Mutating an antibody against methyl CoM reductase subunit C

The target is methyl CoM reductase subunit C from Methanobacteriaceae: MYKILLFSGGLYKYDLLVEHVDDVGGLIIQKDSLQISRNTSFLREEIKVLLIIPSNEISSVRSLAKEIKGEIEELELEEPIREKLLKSLKIYDILSKSNSWLNKESIENRIDEEEELTSNINAKKKDDIPKVEECLELMSTLEIVQRRQKNNEFEYCIVLEEKK

The starting antibody has heavy (HC) and light (LC) variable domains, each numbered sequentially: VH: QVQLVQSGAEVKKPGSSVKVSCKASGYGFDFLPINWVRQAPGQGLEWMGRVLPLFGTADYAEKFKKRVTITADKSTSTAYMELSSLRSEDTAVYYCARERRTYNPLGYWGQGTLVTVSS VL: EIVLTQSPDFQSVTPKEKVTITCSANSAIIYLYWYQQKPDQSPKLWVHGTSNRASGVPSRFSGSGSGTDFTLTINSLEAEDAATYYCHHNSYSSSTFGGGTKVEIK

A model of the two together, with the target as the first chain:
Amino acid sequence: MYKILLFSGGLYKYDLLVEHVDDVGGLIIQKDSLQISRNTSFLREEIKVLLIIPSNEISSVRSLAKEIKGEIEELELEEPIREKLLKSLKIYDILSKSNSWLNKESIENRIDEEEELTSNINAKKKDDIPKVEECLELMSTLEIVQRRQKNNEFEYCIVLEEKK
Amino acid sequence: QVQLVQSGAEVKKPGSSVKVSCKASGYGFDFLPINWVRQAPGQGLEWMGRVLPLFGTADYAEKFKKRVTITADKSTSTAYMELSSLRSEDTAVYYCARERRTYNPLGYWGQGTLVTVSS
Amino acid sequence: EIVLTQSPDFQSVTPKEKVTITCSANSAIIYLYWYQQKPDQSPKLWVHGTSNRASGVPSRFSGSGSGTDFTLTINSLEAEDAATYYCHHNSYSSSTFGGGTKVEIK
């Protein structure tokens, strides 16, 4: 099970949070920046970061956030938004493990295959909502995945971060 | 702190089996695959297979598929690799390694387990 | 199945000189990893996602490439960089290492 968290803080050692989130199997969905001025100087950037974290890693993420001078808030999101983010995590995992460009149909087939493996343990699955296409559009807008057009069809892979 | 601690060195006879353990700590064991990689003396790295502890599903290299079994025990956070019908060319250091989520590299490695197959 | 061909097998390089290691795939892949291994030690993740240095890896290391051709570069070799470097590709059904490149100080 996964939880959706909000990190609030500055850029101080933020790279440690990024590494830790990845290391525990989480995902950073969105980072928003707000510059803060004090009097006549422009001294600090404050950031808000949306995280998806395995439930058993909440305390480790919270501890790290405090170490880097930030805070963690667990978010209670409306069900449609929450489900879209959680499905986006599943799609991200599929794209990451593919190490290739996949079209929507290939992603859908891999989701169905994984749900069959889970069904050997559990009897019921949910509907195909939200749609994979909706999640891919969100992920593309958030620059978590990249897309290209080939033969009137979109293909997707994860964004490759450039060296920092 | 992510750590993978493997079982100790073993000396085995041809035709027998070996089961190497890899105890994980410092992360949620269930959610990220454990891979097994071996290295014969003076040779390169060779992937054997992996298991996702959450579902117990495993993938194997074709070369080892008939002789290797890779499992995970979620209750003890321990992965296992069992190699049967041992031959002298199976003498190697066997590593467990955990994937990271982004790009799926092998981010953390156990210390290695030397398995020597000799008569 | 992806086959990774690494070149050269061995380099002896003068300190402060540039080291270039190549890794070629037999078909296109999106990203590749590099590991550093010193004698009697486990491999360490060095570069992932083609160009992202792992934590603690010095900035003199850089990875690049796309498609079938990938490169690890050490722009000014230091004594502690003497090691064997492996490229690696991982996917759902398979995982493949290059043959390795041993780098020594001349």

All structures and binding effects here are computational predictions, not experimental measurements.

Problem: LC Ser51 only grazes target Glu162 and Lys163. In the computational model, does S51D tighten or loosen the complex?

Solution: Neither; the modelled complex is about as stable, so the parent sequence, the best so far, stays. The aspartate finds no lasting partner, and HC Arg98 loses its salt bridge to target Asp23.

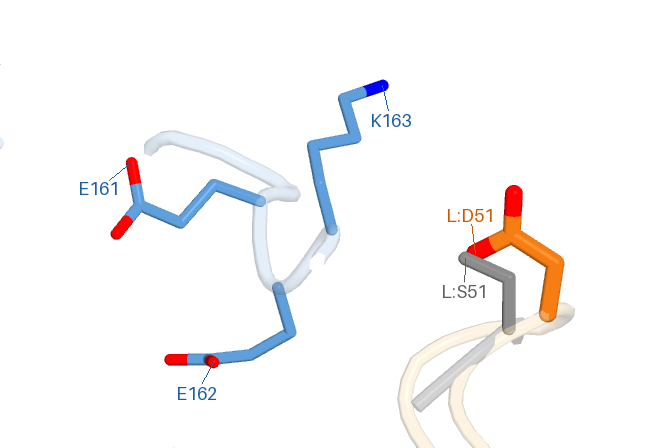
LC S51D near target Glu161, Glu162 and Lys163, with the old side chain gray, the new one orange and target residues blue. In every panel, a dashed line is a polar contact in that particular model; the text follows the consensus of the predictions, so the two can differ.

Problem: The backbone of HC Gly28 hydrogen-bonds to target Glu57. With G28A, is predicted binding tightened or loosened?

Solution: Greatly loosened, by the look of it, and the candidate is dropped. No reliable bound structure emerges. The loop may need glycine's flexibility or lack room for a methyl group.

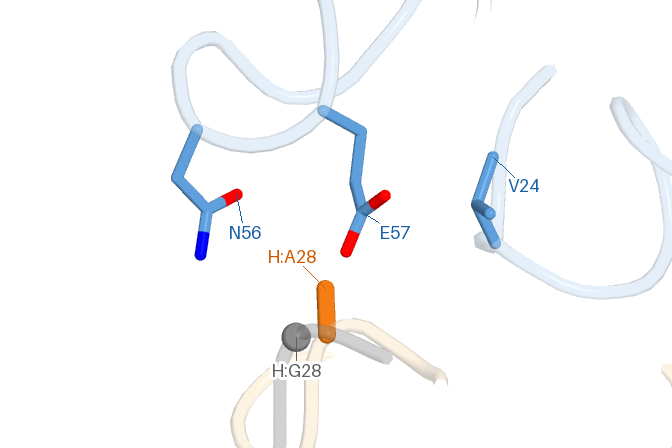
HC G28A near target Val24, Asn56 and Glu57.

Problem: HC Tyr108 rests against target Asp23 and hydrogen-bonds to it. Is Y108R predicted to harm or help the complex?

Solution: It helps, and this candidate becomes the parent sequence. Arginine forms a salt bridge with Asp23. Charge pairing probably outweighs the contacts lost between HC Thr57 and target Leu117, and between HC Arg101 and target Gly26.

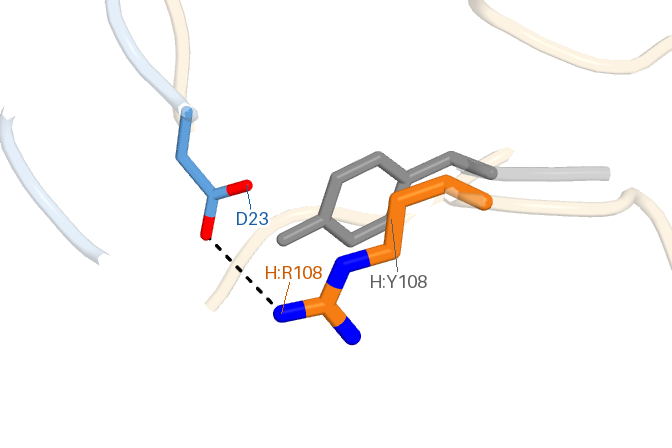
HC Y108R near target Asp23.

Problem: LC Tyr92 lies against target Ile94, Lys97, Ser98 and Arg110, hydrogen-bonds to Glu114, and pairs backbones with Lys97. How would you describe the predicted impact of Y92D on binding?

Solution: Negligible, most likely, so tyrosine stays. Aspartate keeps the Lys97 contacts and forms a salt bridge with Arg110, perhaps offsetting the ring's lost interactions.

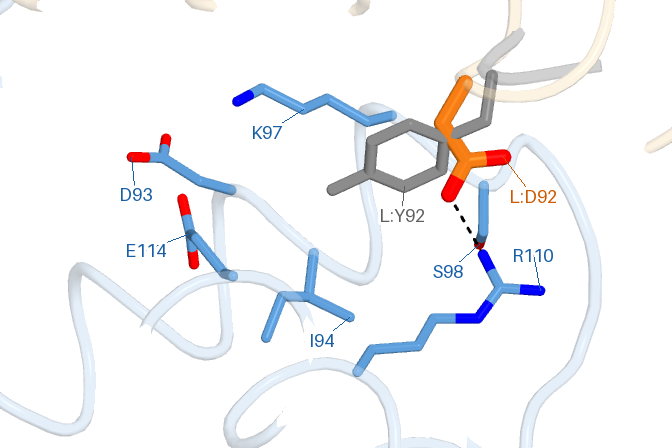
LC Y92D near target Ile94, Lys97, Ser98, Arg110 and Glu114.

Problem: LC Gly49 makes only glancing contact with target Leu160. What is the expected affinity change for G49D?

Solution: A decrease, so the mutation is discarded. Aspartate brushes target Glu161, and repulsion between the acids may outweigh the hydrogen bonds that HC Arg101 and LC Asn52 gain to the target backbone.

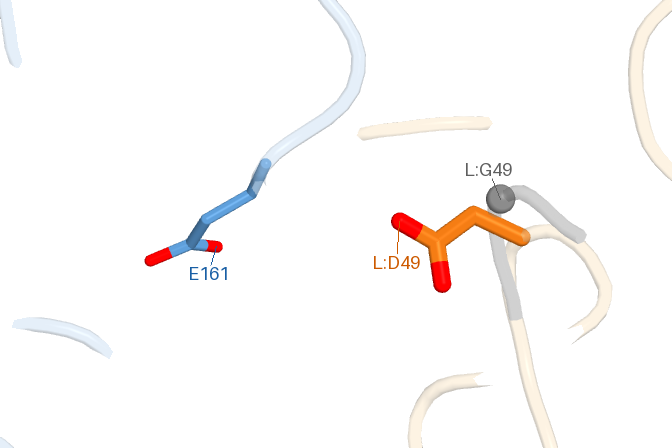
LC G49D near target Glu161.

Problem: LC Ile30 nestles against target Asn99, Ser100, Trp101, Cys157 and Leu160, with a backbone hydrogen bond to Asn99. Does I30L tighten or loosen the modelled complex?

Solution: It tightens the modelled complex and joins the parent sequence. Leucine keeps these contacts except Leu160, while HC Tyr27 now meets target Val24. Leucine's branching may fit better, though the contacts do not settle this.

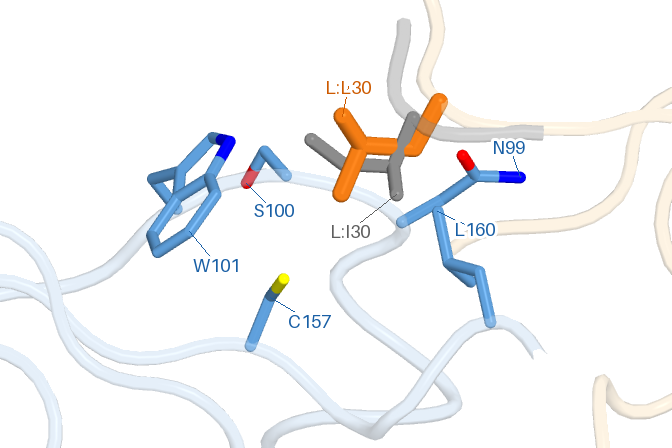
LC I30L near target Asn99, Ser100, Trp101, Cys157 and Leu160.

Problem: LC Ser91 skims target Lys97, Ser98 and Asn99. With S91Y, is predicted binding tightened or loosened?

Solution: Sharply loosened, it seems, so serine stays. The prediction yields no dependable arrangement of the complex. A bulky ring may crowd the target loop held by the neighbouring LC residues.

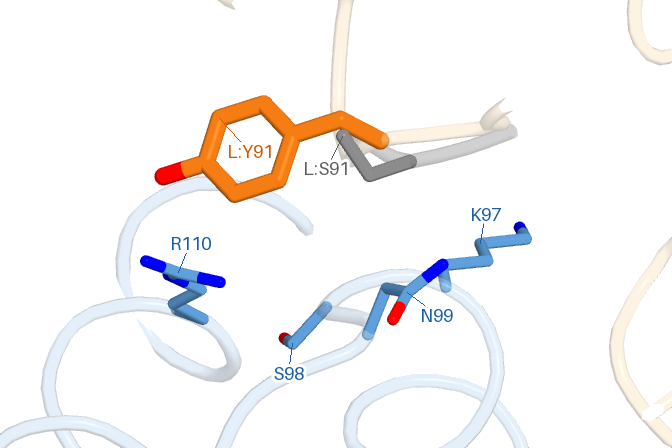
LC S91Y near target Lys97, Ser98, Asn99 and Arg110.

Problem: HC Phe31 sits against target Met1, Tyr2 and Pro54. Is F31W harmful or helpful in the model?

Solution: Helpful, and it is carried forward. Tryptophan keeps those contacts and also touches and hydrogen-bonds to target Asn56, so its larger ring and NH donor probably both contribute. Elsewhere, HC Arg108 gains a salt bridge to target Glu19, and HC Tyr27 reaches target His20.

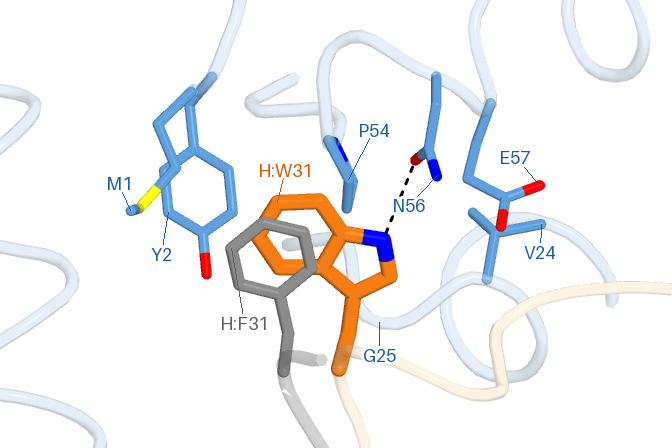
HC F31W near target Met1, Tyr2, Pro54 and Asn56.

Problem: LC Tyr92 still spans target Ile94, Lys97, Ser98, Arg110 and Glu114. What impact is Y92I predicted to have on binding?

Solution: A negative one, most likely, and the candidate is set aside. Only the backbone pairing with Lys97 survives, and HC Arg101 loses a hydrogen bond to target Tyr2. Unlike aspartate, isoleucine neither packs against Lys97 nor pairs with Arg110, which may explain the difference.

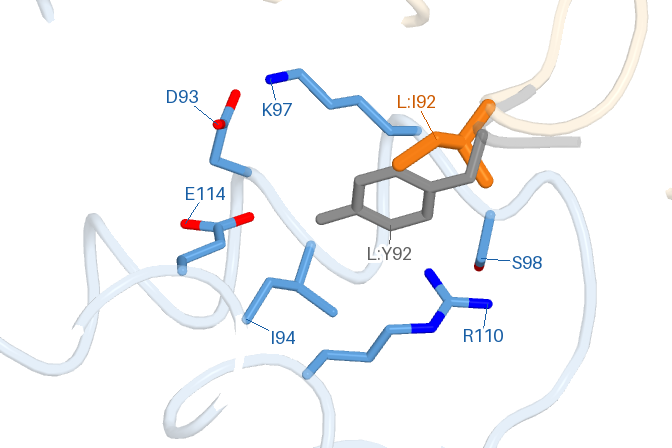
LC Y92I near target Ile94, Lys97, Ser98, Arg110 and Glu114.

Problem: LC Leu30 contacts target Asn99, Ser100, Trp101 and Cys157, with backbone hydrogen bonds to Asn99. What affinity change is expected for L30F?

Solution: A decrease, so leucine remains. Phenylalanine trades Ser100 for target Ile158 and Leu160. Its bulk may disturb the HC, where Tyr103 loses hydrogen bonds to the backbone of target Val159 and Leu160, and Arg101 loses its bond to target Asp22.

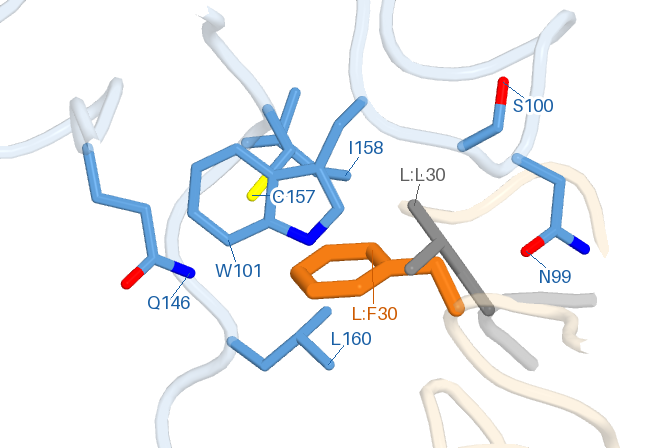
LC L30F near target Asn99, Ser100, Trp101, Cys157, Ile158 and Leu160.

Problem: LC Tyr31 hydrogen-bonds to target Ser96 and Asn99 and leans on Asn99, Ile158 and Leu160. In the model, does Y31R tighten or loosen the complex?

Solution: Neither; modelled binding is about the same, and tyrosine is kept. Arginine preserves the hydrogen bonds and packs against Ser96 instead of Ile158, apparently an even exchange.

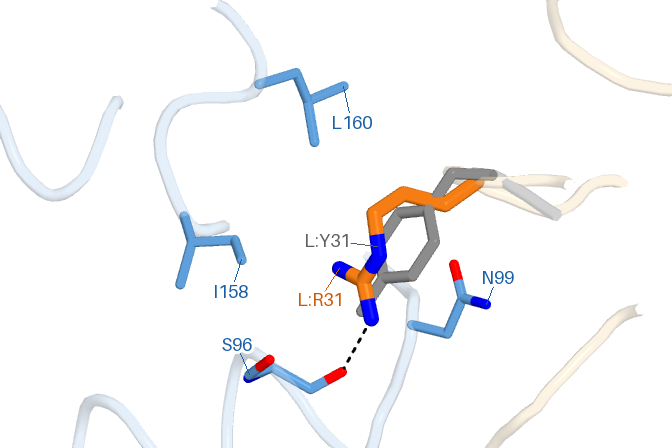
LC Y31R near target Ser96, Asn99, Ile158 and Leu160.

Problem: HC Arg101 forms a salt bridge with target Asp93, hydrogen-bonds to Tyr2, Asp22 and Gly25, and touches Gly25 and Leu89. With R101K, is predicted binding tightened or loosened?

Solution: Seemingly neither, so arginine stays. Lysine retains the salt bridge, the backbone bond to Asp22 and the packing on Gly25. Positive charge may matter more here than arginine's extra hydrogen bonds.

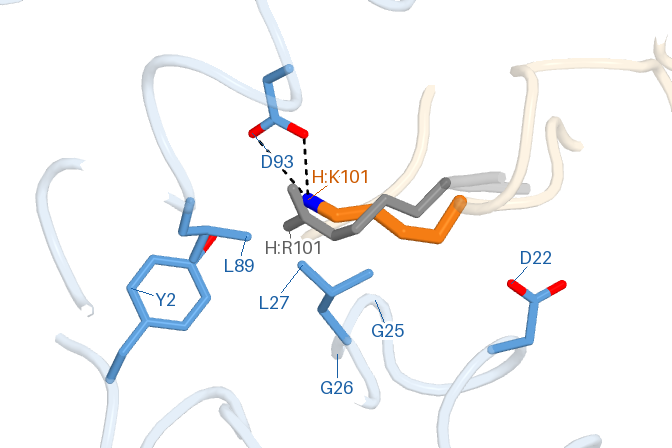
HC R101K near target Tyr2, Asp22, Gly25, Leu89 and Asp93.

Problem: HC Asn104 hydrogen-bonds to target Ser96. Is N104H predicted to be harmful or helpful?

Solution: Neither; it is roughly neutral and is not adopted. Histidine keeps the bond and settles against target Ser96 and Lys97, a gain perhaps cancelled as HC Arg101 loses its backbone bond to target Asp22.

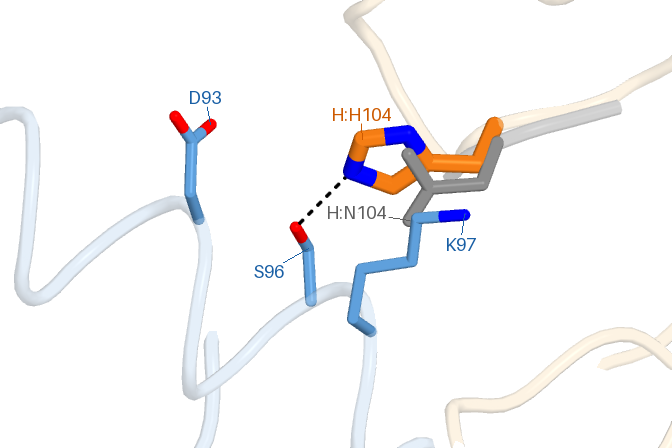
HC N104H near target Asp93, Ser96 and Lys97.

Problem: LC Gly49 just grazes target Leu160, while LC Tyr92 contacts target Ile94, Lys97, Ser98, Arg110 and Glu114. How would you describe the predicted impact of G49T and Y92A together?

Solution: Positive, most likely, and both are kept. Threonine hydrogen-bonds to the Leu160 backbone as HC Tyr103 lets go of it, and LC His48 gains a hydrogen bond to target Glu162. Alanine retains only the packing and backbone pairing with Lys97. An uncharged donor may suit position 49 better than aspartate, but neither mutation is tried alone, so the credit cannot be divided.

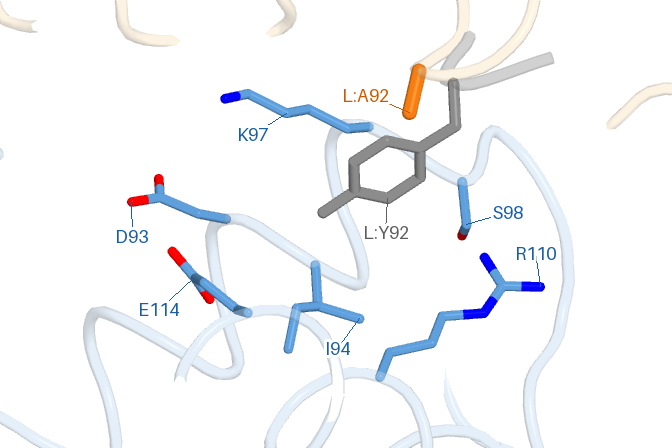
LC Y92A near target Ile94, Lys97, Ser98, Arg110 and Glu114.

The best design carries HC F31W and Y108R with LC I30L, G49T and Y92A, and is confidently modelled and predicted to bind far better than the start: VH: QVQLVQSGAEVKKPGSSVKVSCKASGYGFDWLPINWVRQAPGQGLEWMGRVLPLFGTADYAEKFKKRVTITADKSTSTAYMELSSLRSEDTAVYYCARERRTYNPLGRWGQGTLVTVSS VL: EIVLTQSPDFQSVTPKEKVTITCSANSAILYLYWYQQKPDQSPKLWVHTTSNRASGVPSRFSGSGSGTDFTLTINSLEAEDAATYYCHHNSASSSTFGGGTKVEIK

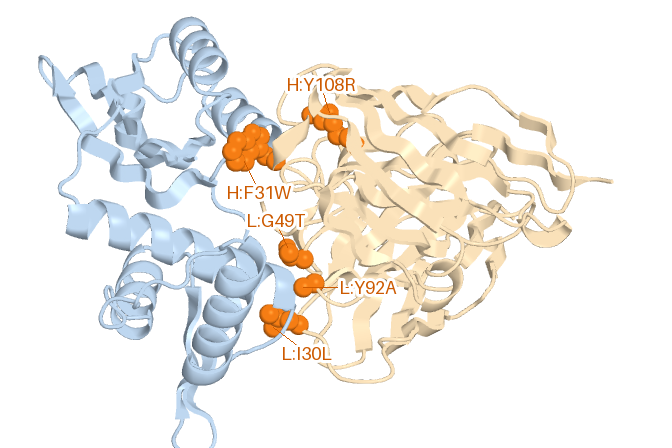
The final complex, with the target pale blue, the antibody pale orange and the changed side chains as orange spheres.

The predictions favor positive charge against the target's Glu19, Asp22, Asp23 and Asp93, supplied by HC arginines 98, 100, 101 and 108, with lysine also serving at 101. They favor tryptophan at HC 31 against target Met1, Tyr2, Pro54 and Asn56, and glycine at HC 28 beside target Glu57.

Along target Lys97 to Trp101, they favor backbone hydrogen bonds from LC 30, 31, 90 and 92, with leucine at 30 and a small residue at 91. Target Ile158 and Leu160 take packing from HC Tyr103 and LC Tyr31, while target Ser96 suits a polar partner at HC 104. Threonine at LC 49 and alanine at LC 92 are favored as a pair. The predictions argue against alanine at HC 28, phenylalanine at LC 30, aspartate at LC 49, tyrosine at LC 91 and isoleucine at LC 92.